Changing a minibinder against a FAS1-like dehydratase domain

The target is a FAS1-like dehydratase domain-containing protein from Bacillaceae. Its site combines a strand running from Ile63 to Leu71, a neighbouring patch around Tyr59, Phe62 and Leu119, and helices carrying Tyr24, Ile28, Thr42, Met45 and Gln49.

Target sequence: MELLVGLKTEEIEVTVTEEMIQTYLKAIGEISSIGEGEAPITFLMTFWQKIKIPWLQCYEGFIHGEQMFELREPICAGSSYLCSISLTKRTRKRNLEFLVHTLTISNEGKLIGKATSTLIRKIA

Starting binder, 63 residues: MKKSKQKLVMINGKTGEVIEVDAIVTEYKKGVIKIKFPKGSYISLKNFLDGNYMKLEPVEEEE

Every structure and binding outcome here is computed, not measured. The binder's third strand pairs with the target strand, its helix lies near target Tyr59, and its fourth strand meets the target helices. All changes are in the binder, and the starting design is the first running best.

Variant 1 carries Gly31Arg and Lys34Asn. Its predicted affinity comes out behind the running best. Loop residue 31 keeps its backbone hydrogen bond to target Leu71, and strand residue Asn34 gains a hydrogen bond to target Glu66. Binder Tyr28 and Ile33, however, lose their packing on target Met68 and Phe69, respectively, which may outweigh that gain.

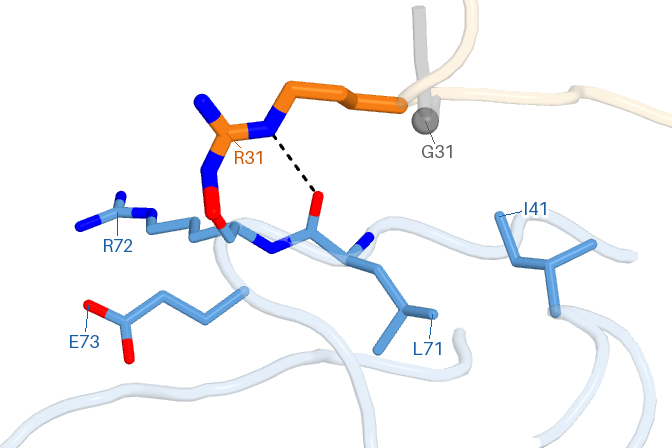
Gly31Arg near target Ile41 and Leu71, with the old side chain gray, the new one orange and target residues blue. In every panel, a dashed line is a polar contact in that particular model; a bond that most other predictions lack is treated as absent in the text.

Variant 2 carries Val32Arg, Leu45Met and Gly51His. The predicted effect on binding is neutral. In the helix, flexible Met45 adds contacts with target Trp48 and Phe62, including a backbone hydrogen bond to the latter. Arg32 reaches target Met68 as binder Tyr28 leaves it, and His51 makes no lasting contact. The running best stands.

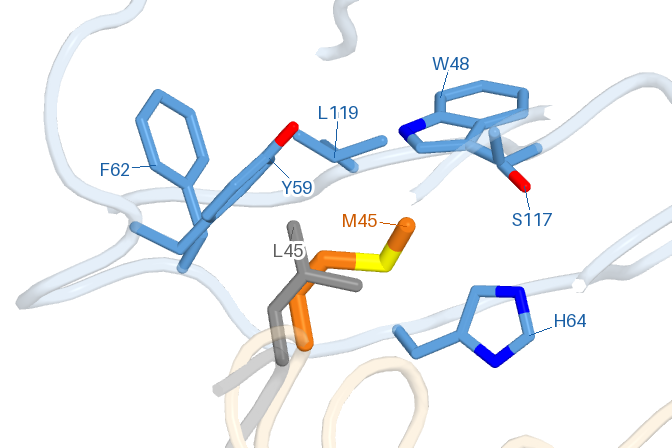
Leu45Met among target Trp48, Tyr59, Phe62 and His64.

Variant 3, Ser44Val with Phe48Ser, is predicted to bind about as strongly as the running best. Serine gives up the helix's aromatic packing on target Met45, His64 and Gln67. Val44 now rests on target His64 and binder Phe37 on target Gln67, perhaps compensating.

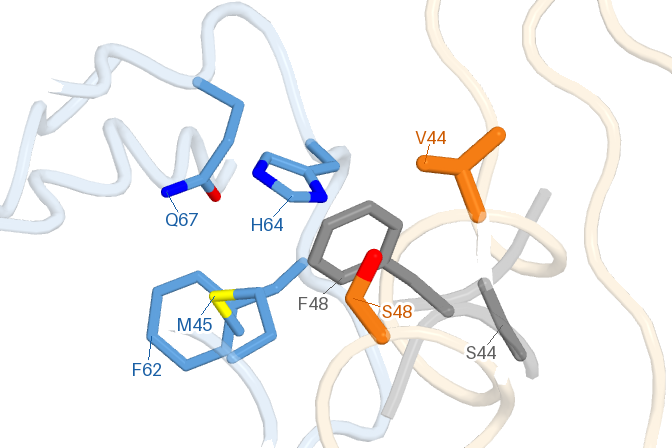
Phe48Ser and Ser44Val near target Met45, His64 and Gln67.

Variant 4 combines Ile33Ser, Lys34Leu and Asn52Leu. Its predicted affinity falls far behind. Both leucines gain packing, Leu34 on target Glu66 and Met68 and Leu52 on target Met45 and Gln49. Ser33 keeps the strand pairing but no longer covers target Ile41 and Phe69. A polar group in that hydrophobic spot is a plausible cost, though not isolated here.

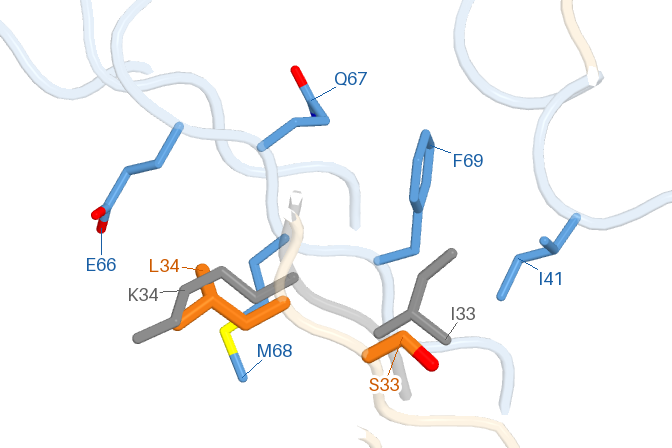
Ile33Ser and Lys34Leu near target Ile41, Met68 and Phe69.

Variant 5 brings Lys34Leu, Phe37Ser and Ile43Thr. The modelled effect is neutral. Leu34 lies against target Met68, while Ser37 loses the ring's contact with target His64 and Gly65. Binder Thr43 and Tyr42 form hydrogen bonds to target His64, possibly offsetting that loss.

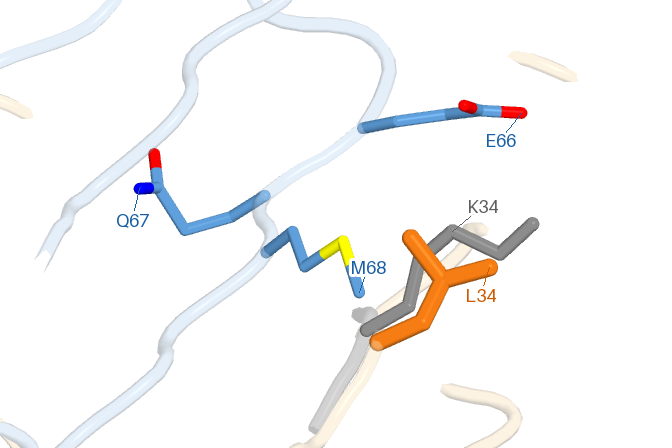
Lys34Leu beside target Glu66, Gln67 and Met68.

Variant 6, Tyr28Phe with Ile33Val, is expected to bind about as well as the running best. Phe28 still meets target Met68, so the hydroxyl seems dispensable. Val33 loses the same packing as serine did, suggesting that lost packing alone does not explain variant 4. Valine remains nonpolar and favors strands.

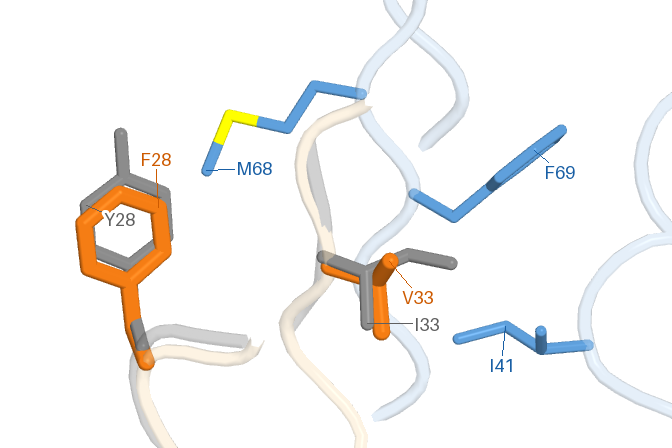
Ile33Val and Tyr28Phe near target Ile41, Met68 and Phe69.

Variant 7 carries Ile35Met and Leu49Ser. Its computed affinity comes out behind. Met35 retains isoleucine's contacts with target Gln67 and Phe69, but binder residues 28, 32 and 33 lose packing along that strand. Ser49 loses leucine's contact with target Tyr59 and its backbone hydrogen bond to target Gln49. Either region could be responsible.

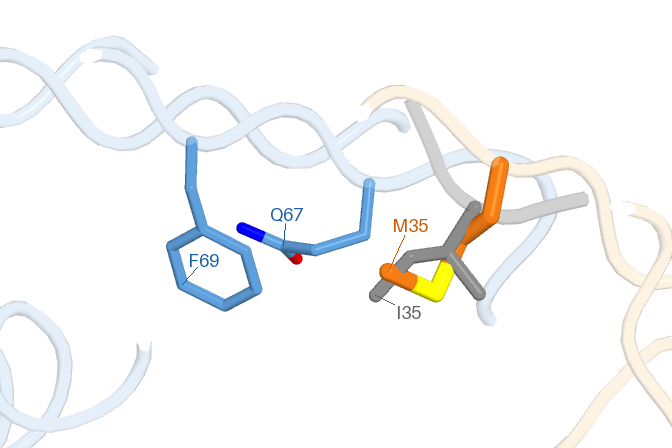
Ile35Met beside target Gln67 and Phe69.

Variant 8 carries Leu45His and Tyr53Phe. The predicted effect is an improvement, and it becomes the running best. His45 keeps leucine's contacts with target Tyr59 and Leu119, adds packing and a backbone hydrogen bond with target Phe62, and hydrogen-bonds to target His64. Methionine also made the Phe62 bond without a gain, so histidine's polar ring may be what suits this mixed patch. Phe53 keeps tyrosine's contacts with target Thr23, Tyr24 and Ala27, and may also contribute.

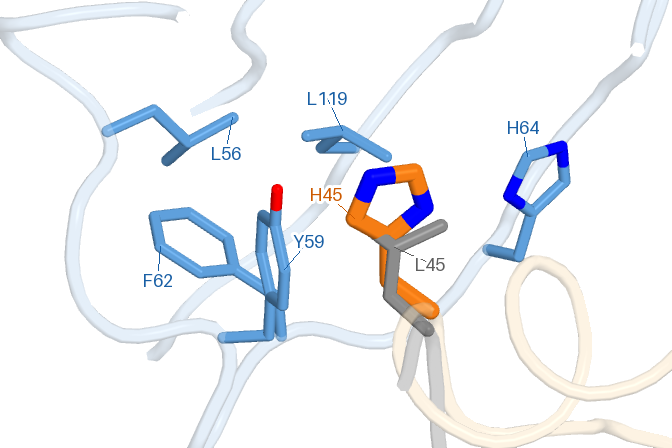
Leu45His among target Tyr59, Phe62, His64 and Leu119.

Variant 9, with Lys34Leu, Lys36Ser and Tyr42Arg, is predicted to bind more strongly and is carried forward. Leu34 spans target Glu66 and Met68, where lysine packed against only Met68. Ser36 surrenders a salt bridge to target Glu66, which is evidently not essential, and Arg42 keeps tyrosine's contact with target Ile63. Lys34Leu brought no gain in earlier combinations, so it cannot take sole credit.

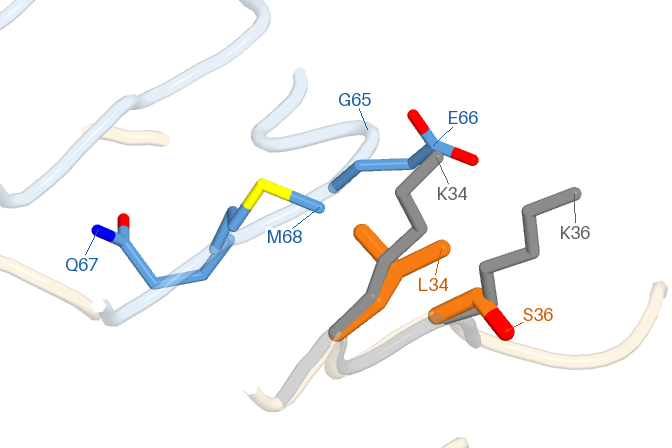
Lys34Leu and Lys36Ser beside target Glu66 and Met68.

Variant 10 carries Asn12Asp and Met54Leu. Its predicted affinity comes out behind. Residue 12 has no lasting target contact either way. In the fourth strand, Leu54 preserves methionine's backbone hydrogen bonds to target Tyr24 and Thr42 and its packing on target Thr42 and Met45. The contacts do not explain the drop.

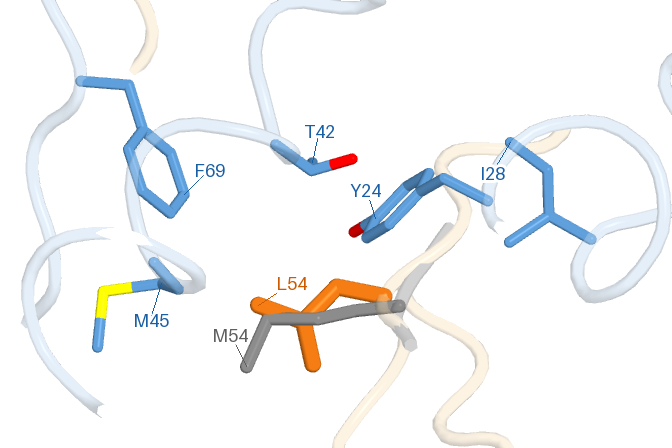
Met54Leu among target Tyr24, Thr42 and Met45.

Variant 11 combines Gln6Asn, Met54Leu and Pro58Phe. The modelled effect is an improvement, making this the running best. Leu54 again preserves its contacts, residues 6 and 58 stay off the interface, and binder Ile43 gains packing on target His64. Since Met54Leu appears in opposite outcomes, its companions probably matter, perhaps through the binder's own fold.

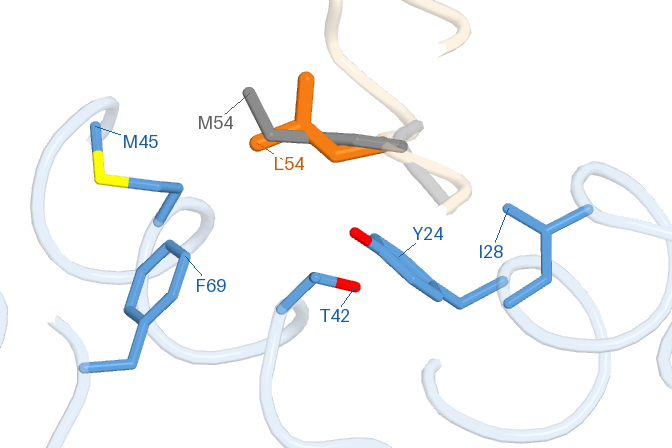
Met54Leu near target Tyr24, Thr42, Met45 and Phe69.

Variant 12, with Ile35Tyr, Leu49Asn and Phe53Trp, is predicted to bind far less strongly. Tyr35 keeps the strand contacts, but Asn49 leaves target Gln49 and Tyr59, and Trp53 leaves target Thr23, Tyr24 and Ala27. Losing two hydrophobic anchors together is a likely cause.

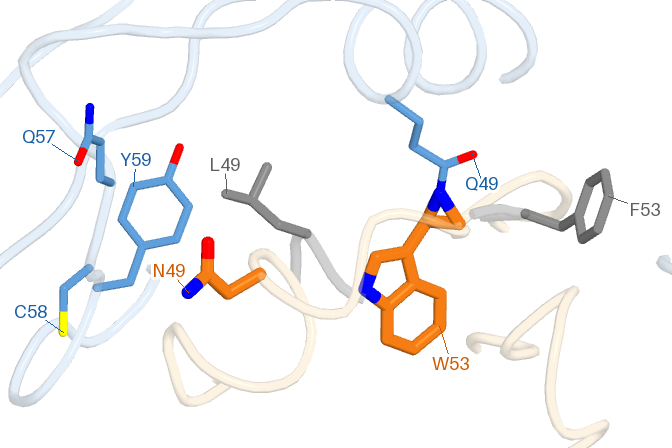
Phe53Trp and Leu49Asn, with the old binder laid onto the new pose and target Gln49 and Tyr59 drawn.

Variant 13 carries Ser36Asn, Leu49Gln and Leu54Val. Its computed affinity falls far behind. Asn36 gains a hydrogen bond to target Glu66. Gln49 still meets target Tyr59 but loses its backbone hydrogen bond, the shorter Val54 misses target Met45, and binder His45 loses packing on target Phe62. The new polar contact apparently cannot offset these losses.

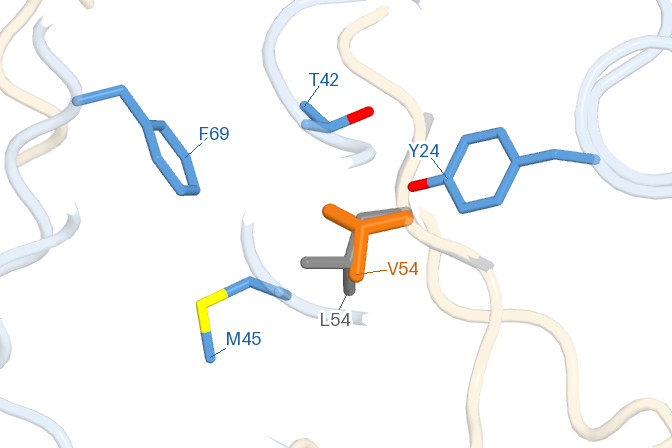
Leu54Val near target Tyr24, Thr42 and Met45.

Variant 14 brings Tyr28Leu, Val32Ile and Phe48Tyr. The predicted effect is a large reduction. Leu28 only grazes target Met68, although Ile32 reaches it. Tyr48 adds hydrogen bonds to target Gln49 and Gln67, but binder Ile43 and His45 lose their backbone bonds to target His64 and Phe62. The extra hydroxyl may displace this segment.

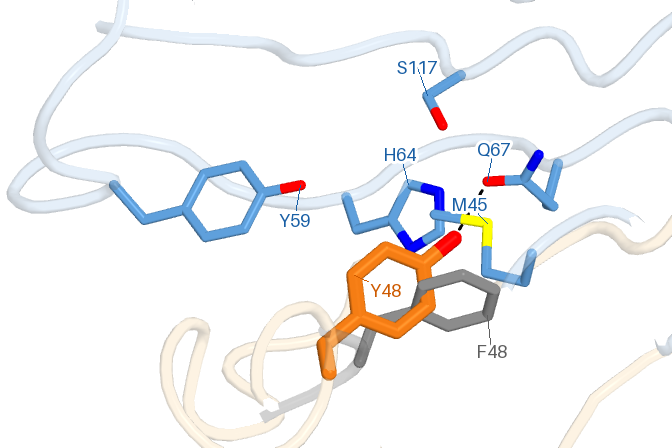
Phe48Tyr among target Met45, Tyr59, His64 and Gln67.

Variant 15, with Ile43Val, Lys46Arg and Leu49Phe, is expected to bind far less strongly. Phe49 reaches widely, touching target Met45, Trp48, Tyr59, His64, Ser117 and Leu119, but loses the backbone bond to target Gln49. Val43 loses its bond to target His64, and Arg46 leaves target Tyr59. The larger ring may fit only at its neighbours' expense.

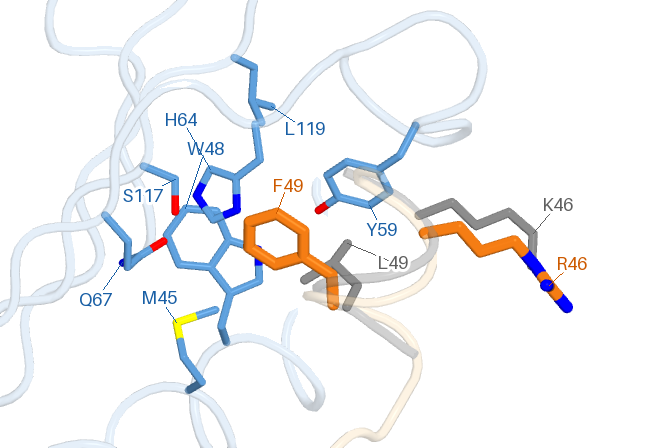
Leu49Phe and Lys46Arg near target Trp48, Tyr59 and His64.

Variant 16 carries Leu34Lys, Asn52Pro and Phe53Asn. Its predicted affinity comes out even, and the running best stands. Lys34 keeps leucine's packing and adds a salt bridge to target Glu66, while Pro52 settles against target Gln49. Asn53 loses target Thr23 but retains Tyr24 and Ala27, so a ring there seems optional in this combination.

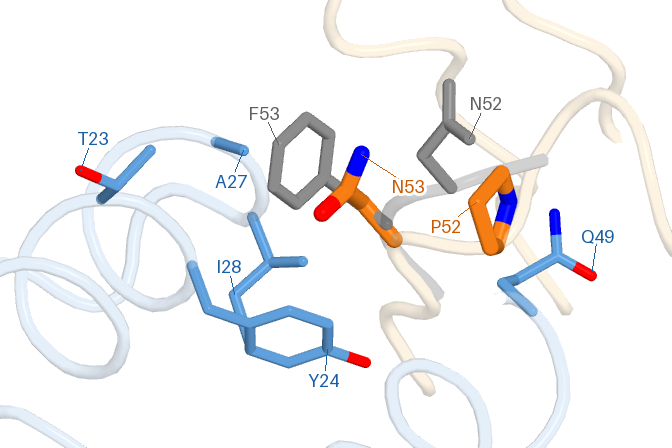
Phe53Asn and Asn52Pro near target Thr23, Tyr24, Ala27 and Gln49.

Variant 17 combines Leu34Ala, Ser44Ala and Leu54Arg. The modelled effect is a large reduction. Ala34 no longer reaches target Met68, Ala44 remains marginal, and binder Ile43 loses hold of target His64. Arg54 keeps leucine's contacts but puts a charge beside hydrophobic target Met45, which may be costly.

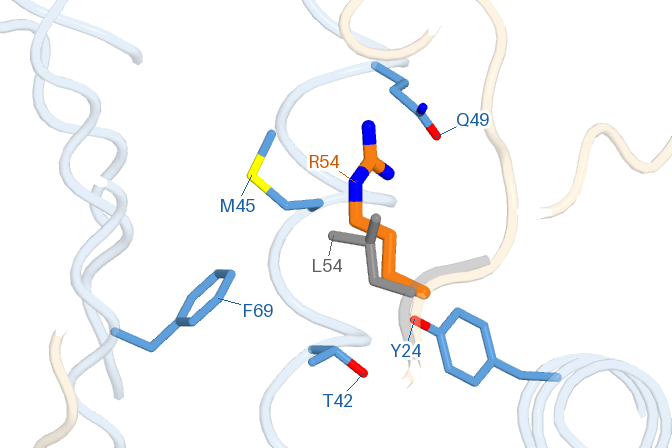
Leu54Arg among target Tyr24, Thr42, Met45 and Phe69.

Variant 18, with Phe37Leu, His45Trp and Lys46Asn, is predicted to bind far less strongly. Trp45 adds packing on target Trp48, His64 and Ser117, but loses the hydrogen bond to His64 and the packing on Phe62. Leu37 and Asn46 merely brush target Gly65 and Tyr59. Extra bulk seems a poor trade for these contacts.

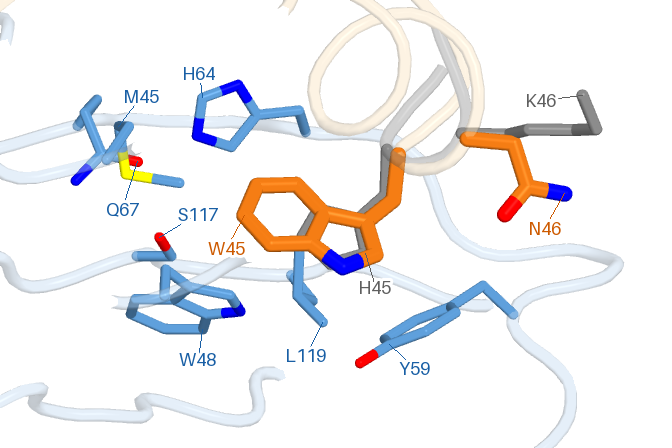
His45Trp and Lys46Asn near target Trp48, Tyr59 and His64.

The overall best is variant 11, carrying Gln6Asn, Lys34Leu, Lys36Ser, Tyr42Arg, Leu45His, Tyr53Phe, Met54Leu and Pro58Phe. It is predicted to bind far better than the start, with a confidently modelled interface.

Final sequence: MKKSKNKLVMINGKTGEVIEVDAIVTEYKKGVILISFPKGSRISHKNFLDGNFLKLEFVEEEE

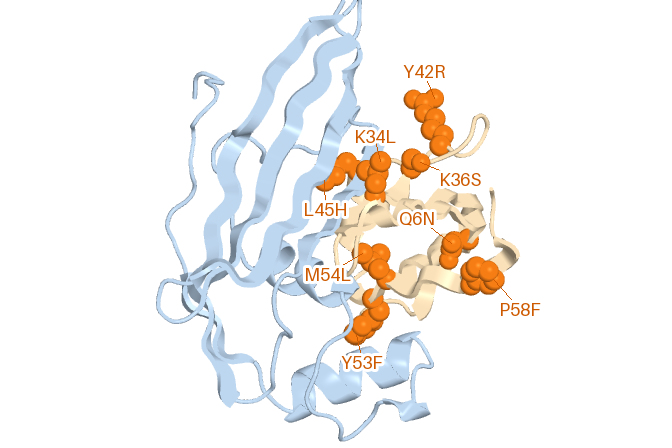
The final complex, with the target pale blue, the binder pale orange and side chains that differ from the start as orange spheres.

The predictions favor continuous backbone pairing, with binder residues 31, 33, 35, 43 and 45 bonded to target Leu71, Phe69, Gln67, His64 and Phe62, respectively. Along that strand they favor an aromatic residue at binder position 28, isoleucine or valine at 33, leucine or lysine at 34, and isoleucine at 35. A salt bridge to target Glu66 appears optional.

Near target Tyr59, they favor histidine at binder position 45, lysine at 46 and leucine at 49, where every replacement came in a variant predicted to be weaker. Against the target helices, they favor phenylalanine at 53 and leucine or methionine at 54. The choices to avoid appear to be serine at 33, tryptophan at 45 or 53, tyrosine at 48, and valine or arginine at 54, though each was tried only alongside other changes. Above all, the predictions discourage gaining side-chain contacts at the expense of backbone hydrogen bonds.